Side-chain replacements in a minibinder against a PTS sugar transporter subunit IIB

This site on the PTS sugar transporter subunit IIB from Bacillota poses a mixed chemical problem. Aromatic rings and methionines lie among charged side chains, polar amides and exposed backbone, so a binder has to cover nonpolar surface while compensating the polar groups from which it displaces water.

The target sequence is: MIHIGMFCFAGMSTSVLVSRMNEYAAKKGIACSIEAYPETEVANKAKDLDIVLIGPQIKYMRKRIEQICSPLNVKVMVVSNVDFGRMDAAHVLDEALKLIEAV

The starting design, a 94-residue minibinder that meets the target with two helices, is: SFSSLSKEEKEREVQKATRKLMEKYEVGHEENIDFVLSLLKSPEGVKIVDRQIDRMNEAVEEALKNLDPEKLREDFRKILEEFLEAVKKFLESQ

Predicted starting complex, target first:
């Protein structure tokens, strides 16, 4: 089971995107779980995740988040503004899973 | 006053300003979602939207480095004005 955390400011778009990502994963038979968290929870949640997704509005936090995640072997990806705005759940999840497949 | 704040207090003020400005951006985006989706259908519209968010993040990074929330607010105002001008030109070309 791959655990994915989506971190951004609290907002309606984050909830919809995450719900669509879980629906897409279930349809494709992908063993992953995606949950949304506030941007302040990265340090608290990172140890329980395989992948951290960063919303485009908090891209300025990327370096700090990578510093938290790198020692934990947690992969980090910024969700593009296009994918976030379109709520392109399939593209977001497919790109995120490539981070794990690179092993 | 702001100038008398500690470095940590100044950082919190910049972070607070950042959250407010980004939340306002998100609300505006949601209120105009059909229009935003129409922009995202073309490569030029994508560039306009991407430039706006990239500039916003760059302004936040600068404000955190310089501990200057008033510059951040002014930068966001300018970014919005330039975004609207770019959208106007895009619509005129359609």
């Amino acid at each position: 089971m791959i655990h994915i955390g989506m971190f951004c400011f609290a907002g309606m778009s984050t909830s919809v995107l995450v719900s669509r990502m879980n629906e897409y994963a279930a349809k494709k038979g992908i063993a992953c779980s995606i949950e949304a968290y506030p941007e302040t929870e990265v340090a608290n949640k990172a140890k329980d995740l395989d992948i951290v997704l960063i919303g485009p509005q908090i891209k300025y936090m990327r370096k700090r988040i990578e510093q938290i995640c790198s020692p934990l072997n947690v992969k980090v990806m910024v969700v593009s503004n296009v994918d976030f705005g379109r709520m392109d759940a399939a593209h977001v999840l497919d790109e995120a899973l490539k981070l794990i497949e690179a092993v | 006053s702001f100038s008398s704040l500690s470095k940590e207090e100044k950082e919190r003020e910049v972070q607070k300003a950042t959250r407010k400005l980004m939340e306002k951006y998100e609300v505006g985006h949601e209120e105009n979602i059909d229009f935003v989706l129409s922009l995202l259908k073309s490569p030029e519209g994508v560039k306009i939207v991407d430039r706006q968010i990239d500039r916003m993040n760059e302004a936040v990074e600068e404000a955190l480095k310089n501990l200057d929330p008033e510059k951040l607010r002014e930068d966001f105002r300018k970014i919005l004005e330039e975004f609207l001008e770019a959208v106007k030109k895009f619509l005129e070309s359609q």

All structures and outcomes are computed rather than measured, with each change judged by how a predictive model rates the interface. Every replacement is in the binder, and each mutant is built from and compared with the current lead, the best design up to that point.

The replacement p.Thr18Ile alters a threonine in the first helix that rests against target Tyr60. Computed binding goes down sharply, and the mutant has no reliable placement on the target. Isoleucine is larger and lacks the hydroxyl, and either difference could matter beside the ring.

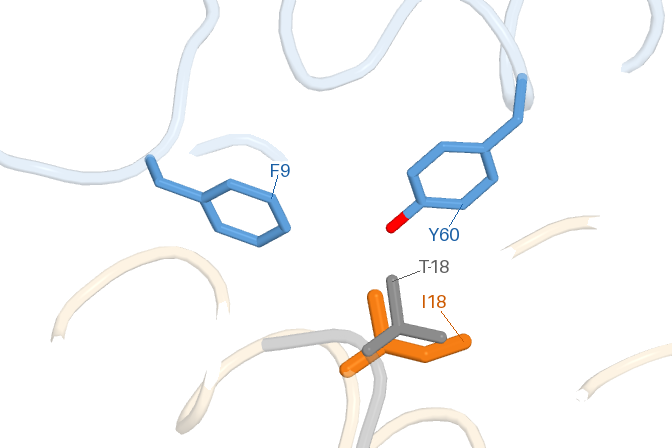
The site of p.Thr18Ile, with the old side chain in gray, the new one in orange, and target Phe9 and Tyr60 in blue. Only one of the repeated predictions is pictured each time, with dashes for its possible hydrogen bonds; the discussion ignores those that don't recur across predictions.

In the same helix, p.Glu26Asp shortens an acidic side chain that hydrogen bonds to target Gln57. The change is predicted to be harmless but brings no gain, and it is not kept. Asp26 holds the bond and touches target Met12, while binder Tyr25 and Ile53 lose contact with Gln57, so gains and losses may cancel.

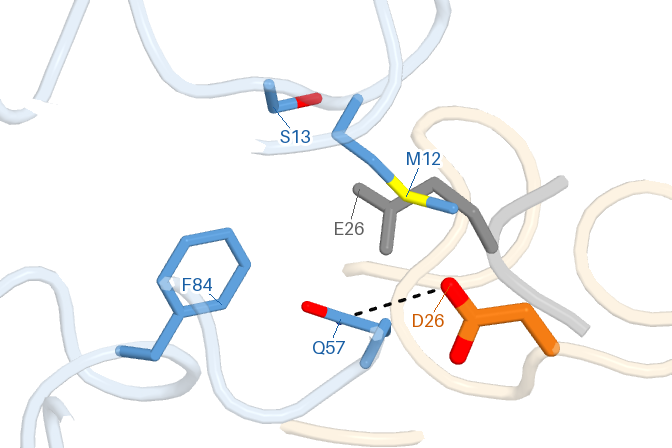
The replacement p.Glu26Asp beside target Met12, Ser13, Gln57 and Phe84.

One mutant combines p.Tyr25Leu, p.Val27Arg and p.Glu30Met in the first helix, where Tyr25 lies against target Gln57, Val27 has no persistent target contact, and Glu30 meets target Met12. It outperforms the starting design in silico and becomes the current lead. Leu25 only grazes Gln57 and Arg27 finds no steady partner, but Met30 covers target Met12 and Ser13. Binder Glu26 gains a hydrogen bond to the Ser13 backbone, binder Ile33 reaches target Met87, and binder Ile53 leaves Gln57. A better fit around Met12 and Ser13 is plausible, although no single replacement can be credited.

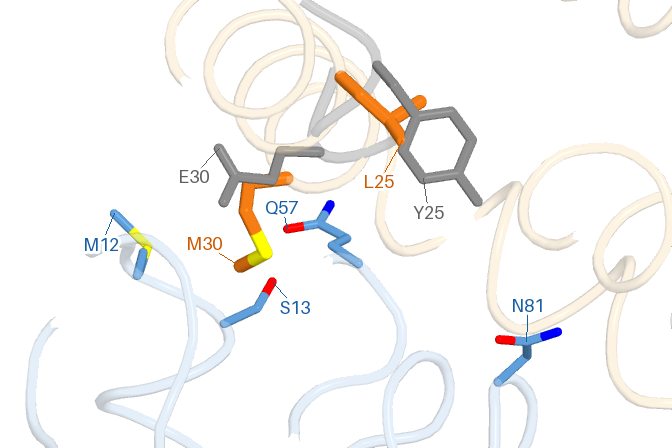
The replacements p.Glu30Met and p.Tyr25Leu with target Met12, Ser13, Gln57 and Asn81.

The replacements p.Thr18Ser, p.Glu26Gln and p.Val46Ala come together. Beforehand, Thr18 touches target Tyr60, Glu26 bonds to the backbone and side chain of target Ser13, and Val46, in the second helix, touches target Val82. The predicted effect is negative. Ser18 and Ala46 scarcely reach their partners, Gln26 keeps only the side-chain bond, and binder Ile33 loses target Met87. Any of these losses could contribute.

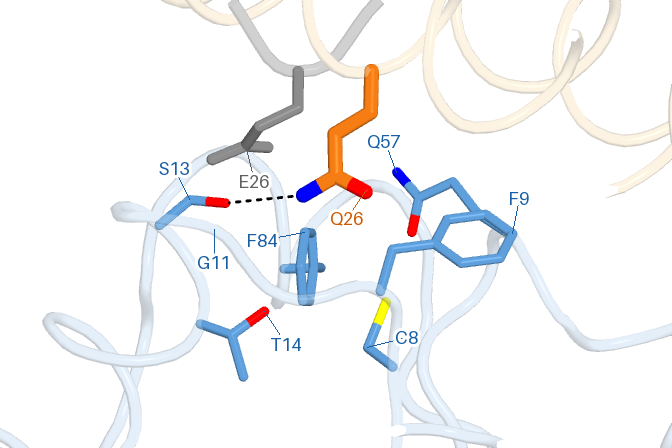
The replacement p.Glu26Gln among target residues including Gly11, Ser13 and Gln57.

Another mutant carries p.Met30Leu, p.Ile33Asp and p.Glu61Phe. Met30 lies on target Met12 and Ser13, Ile33 on target Met87, and second-helix Glu61 on target Tyr60. This design is expected to be a much weaker binder, and its docking is uncertain. Placing a charge beside nonpolar Met87 may be costly, but the mutant does not separate the three changes.

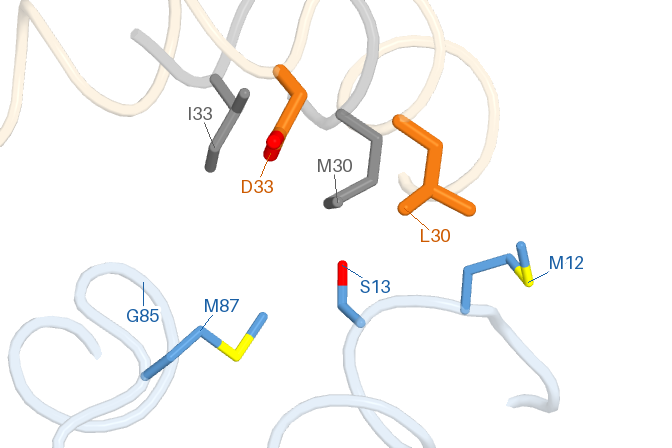
The replacements p.Met30Leu and p.Ile33Asp near target Met12, Ser13, Gly85 and Met87.

In the second helix, p.Asn57Arg replaces an amide that hydrogen bonds to the backbone of target Pro56, Lys59 and Tyr60. The mutant underperforms in silico by a wide margin and yields no dependable complex. Asparagine both donates and accepts hydrogen bonds at short reach, a pattern that the long, cationic arginine probably cannot reproduce.

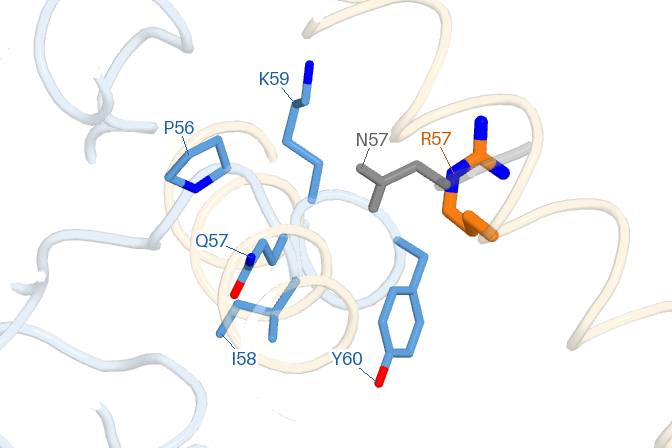
The p.Asn57Arg mutant laid onto the earlier design's pose, with target Pro56 through Tyr60.

The set p.Leu40Val, p.Asp54Asn and p.Glu61His spans both helices. Leu40 sits against target Gly85 and Arg86 and bonds to the latter through its backbone, Asp54 forms a salt bridge with target Lys59, and Glu61 touches target Tyr60. Computed binding drops steeply, leaving the new contacts unresolved. Shorter reach at position 40 and the lost charge at 54 are possible causes, neither tested alone.

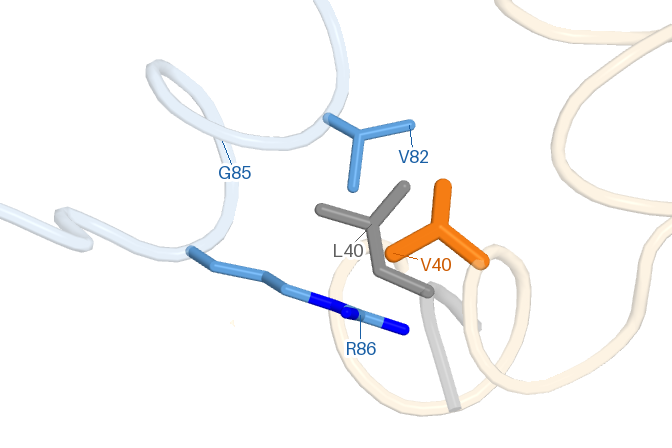
The replacement p.Leu40Val with target Val82, Gly85 and Arg86.

With p.Val46Lys, lysine takes the place of the valine that meets target Val82. The change is predicted to be very harmful, and no convincing bound arrangement emerges. A long, charged side chain probably suits this nonpolar contact poorly, and nearby target Arg86 could add repulsion.

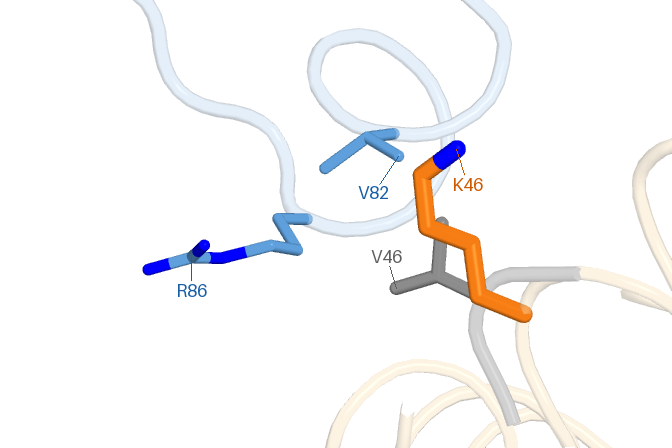
The replacement p.Val46Lys next to target Val82 and Arg86.

The replacement p.Glu26Arg reverses the charge of the residue bonded to the backbone and side chain of target Ser13. Its predicted effect is strongly negative. Arg26 touches target Met12 and bonds to the Ser13 side chain, but the backbone bond disappears. Binder Met30, Ile33 and Leu40 each lose some packing, although binder Asn57 gains contact with target Tyr60. The backbone here likely needs a hydrogen bond acceptor, which the arginine side chain lacks.

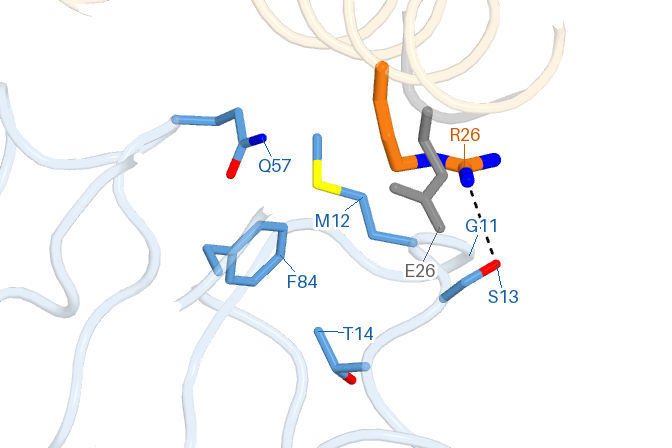
The replacement p.Glu26Arg with target Gly11 through Thr14, Gln57 and Phe84.

In the second helix, p.Asp50Tyr exchanges an aspartate that touches and hydrogen bonds to target Asn81. A far weaker binder is expected, and the model cannot place it with confidence. The aromatic ring may be too bulky for the space beside Asn81.

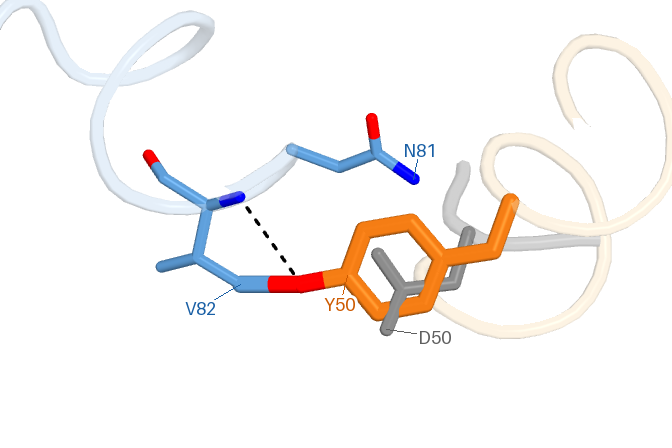
The replacement p.Asp50Tyr near target Asn81 and Val82.

The replacement p.Met22Lys changes a first-helix methionine lying against target Phe9 and Gln57. Computed binding falls a long way, with no trustworthy geometry to inspect. Lysine is similarly long and flexible, so the likely cost is stripping water from its charge at a position suited to nonpolar packing.

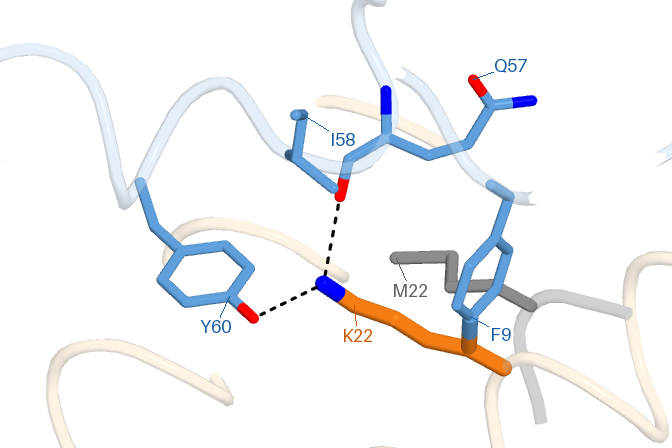
The replacement p.Met22Lys among target Phe9, Gln57, Ile58 and Tyr60.

Made alone, p.Met30Leu puts a branched side chain where methionine covers target Met12 and Ser13. The predicted effect is neutral, and the current lead keeps methionine. Leu30 only brushes target Met12, Ser13 and Met87, while binder Ile33 loses Met87 and binder Asn57 gains packing with target Tyr60. This tolerance suggests that p.Ile33Asp, p.Glu61Phe or the combination accounts for the large drop in the earlier mutant containing Leu30.

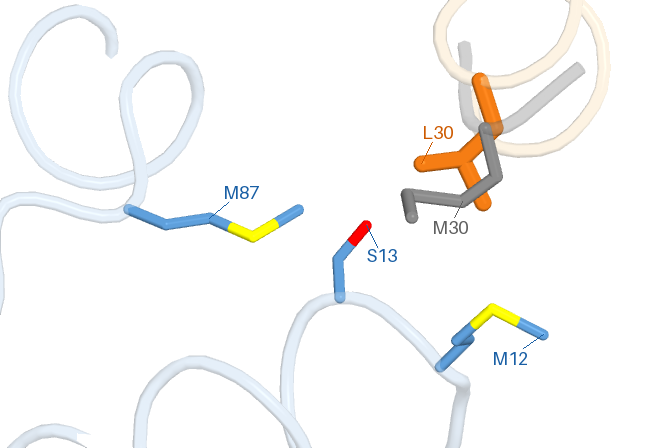
The replacement p.Met30Leu beside target Met12, Ser13 and Met87.

With p.Glu26Thr, a short, neutral residue replaces the glutamate bonded to target Ser13. The mutant underperforms the current lead in silico. Thr26 loses the Ser13 bonds and just skims target Gln57. Binder Met30 and Ile33 part from target Met12 and Met87, respectively, while binder Asn57 settles against target Tyr60. The hydroxyl appears to be a poor substitute for a carboxylate.

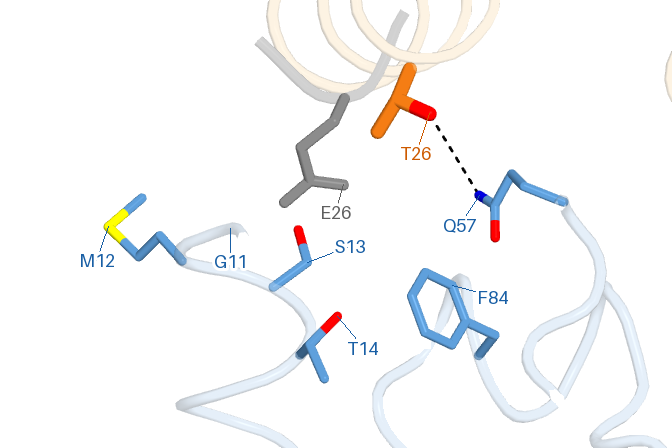
The replacement p.Glu26Thr with target Gly11 through Thr14, Gln57 and Phe84.

The replacement p.Glu26Asp is now made in the current lead, where Glu26 bonds to target Ser13 rather than Gln57. Computed binding goes up, and the mutant takes over as the current lead. Asp26 nestles against target Gly11 and bonds to the backbone of target Met12 and Ser13 as well as the Ser13 side chain. Binder His29 also gains packing and a hydrogen bond at the backbone of target Gly85. Met12 and Ser13 begin a target helix, where free backbone NH groups typically welcome an anion, and the shorter acid seems to fit them better. Since the same change is neutral in the starting design, its benefit apparently depends on one or more of the replacements at binder positions 25, 27 and 30.

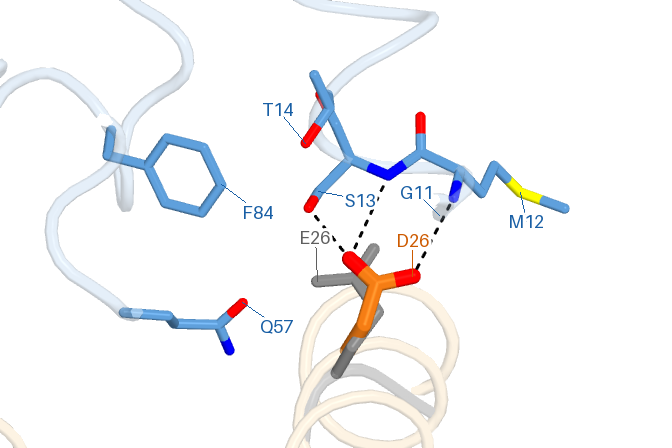
The replacement p.Glu26Asp with target Gly11 through Thr14, Gln57 and Phe84.

In p.Asp26Ile, a branched hydrocarbon replaces the aspartate that engages target Gly11, Met12 and Ser13. This is predicted to be highly harmful, and the binder's position becomes uncertain. The isoleucine side chain cannot hydrogen bond, so it would presumably leave the target's backbone donors unsatisfied.

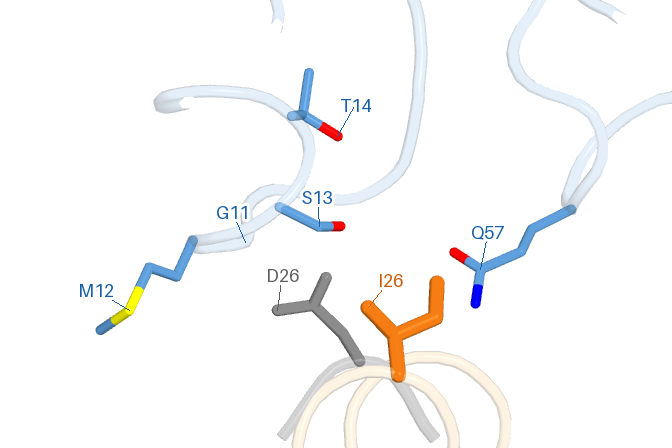
The p.Asp26Ile mutant laid onto the earlier design's pose, with target Gly11 through Thr14 and Gln57.

The replacement p.Val49Trp enlarges a second-helix residue that has no lasting contact with the target. The mutant is expected to be a stronger binder and is carried forward as the current lead. Trp49 lies against target Asn81 and Gly85 and hydrogen bonds to the Asn81 backbone, while binder Asp54 gains a bond to Asn81. The indole probably spans a gap that valine cannot, supplying both a broad surface and an NH donor.

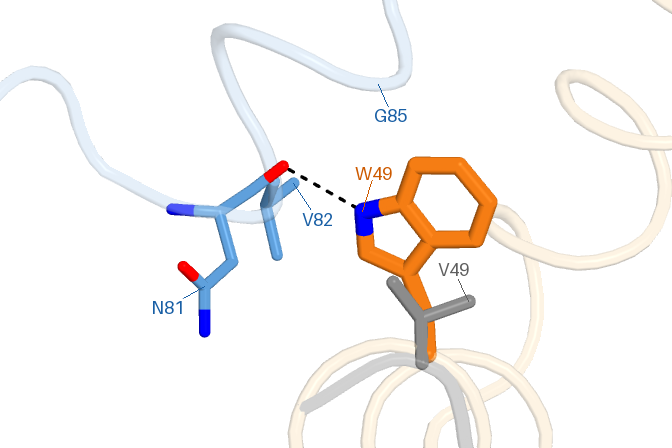
The replacement p.Val49Trp near target Asn81, Val82 and Gly85.

At the adjacent position, p.Asp50Ser shrinks the residue that hydrogen bonds to target Asn81. Computed binding is essentially unchanged, and aspartate stays. Ser50 touches Asn81 without the bond, and binder Met30 picks up target Val16. Together with the tyrosine result, this suggests that modest size matters more here than charge, although the two mutants have different backgrounds.

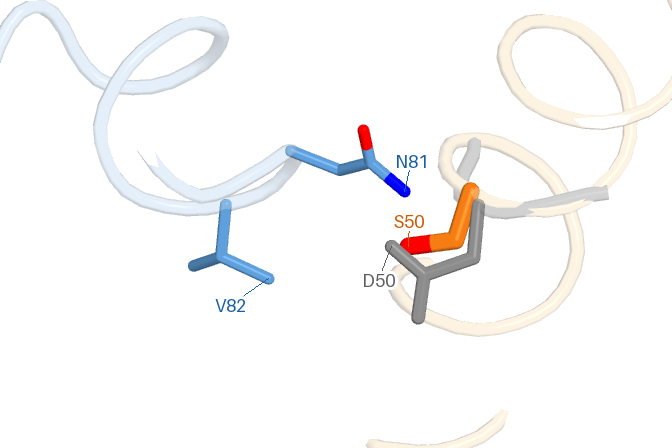
The replacement p.Asp50Ser beside target Asn81 and Val82.

The replacement p.Ile53Phe introduces a ring where isoleucine contacts target Pro56 and Asn81. The mutant performs on a par with the current lead in silico and is not adopted. Phe53 retains both contacts and adds target Phe84, but binder Asp54 loses its bond to Asn81, which may offset the extra packing.

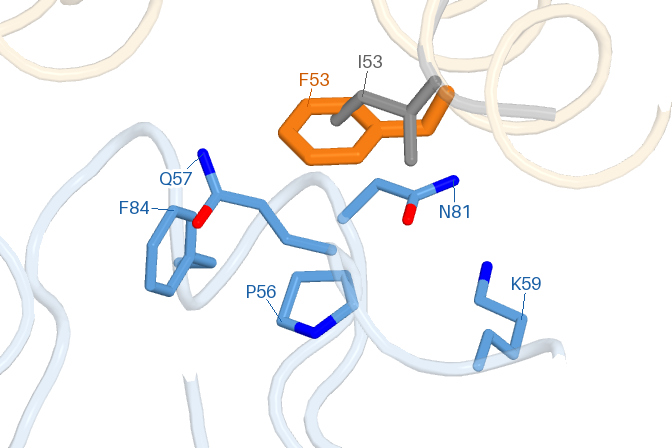
The replacement p.Ile53Phe among target Pro56, Gln57, Lys59, Asn81 and Phe84.

The best design overall carries p.Tyr25Leu, p.Glu26Asp, p.Val27Arg, p.Glu30Met and p.Val49Trp. It far outperforms the starting design in silico, and its interface is predicted with confidence.

Its sequence is: SFSSLSKEEKEREVQKATRKLMEKLDRGHMENIDFVLSLLKSPEGVKIWDRQIDRMNEAVEEALKNLDPEKLREDFRKILEEFLEAVKKFLESQ

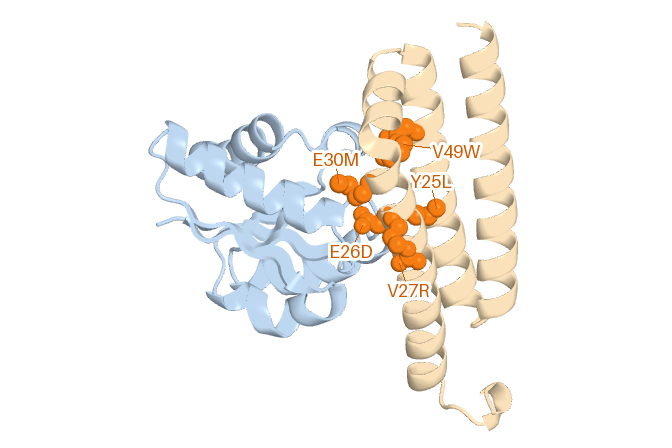
The whole final complex, with the target in pale blue, the binder in pale orange and the side chains that differ from the start as orange spheres.

For this target, the predictions favor a binder that hydrogen bonds to exposed backbone. That means a short carboxylate at binder position 26 for target Met12 and Ser13, a compact amide at 57 for target Pro56, Lys59 and Tyr60, and a tryptophan at 49 for target Asn81. Around these bonds, they favor keeping binder Thr18 against target Tyr60, binder Met22 against target Phe9, and binder Val46 against target Val82. Binder Leu40 and the salt bridges from binder Arg19 and Asp54 to target Glu39 and Lys59 persist in the model, though their individual worth is untested.

The predictions leave some freedom at binder positions 30 and 53, which each accept another hydrophobic residue, and at 50, which accepts serine. They disfavor losing the carboxylate at 26, lysine at the nonpolar contacts 22 and 46, and the larger side chains tried at 18, 50 and 57.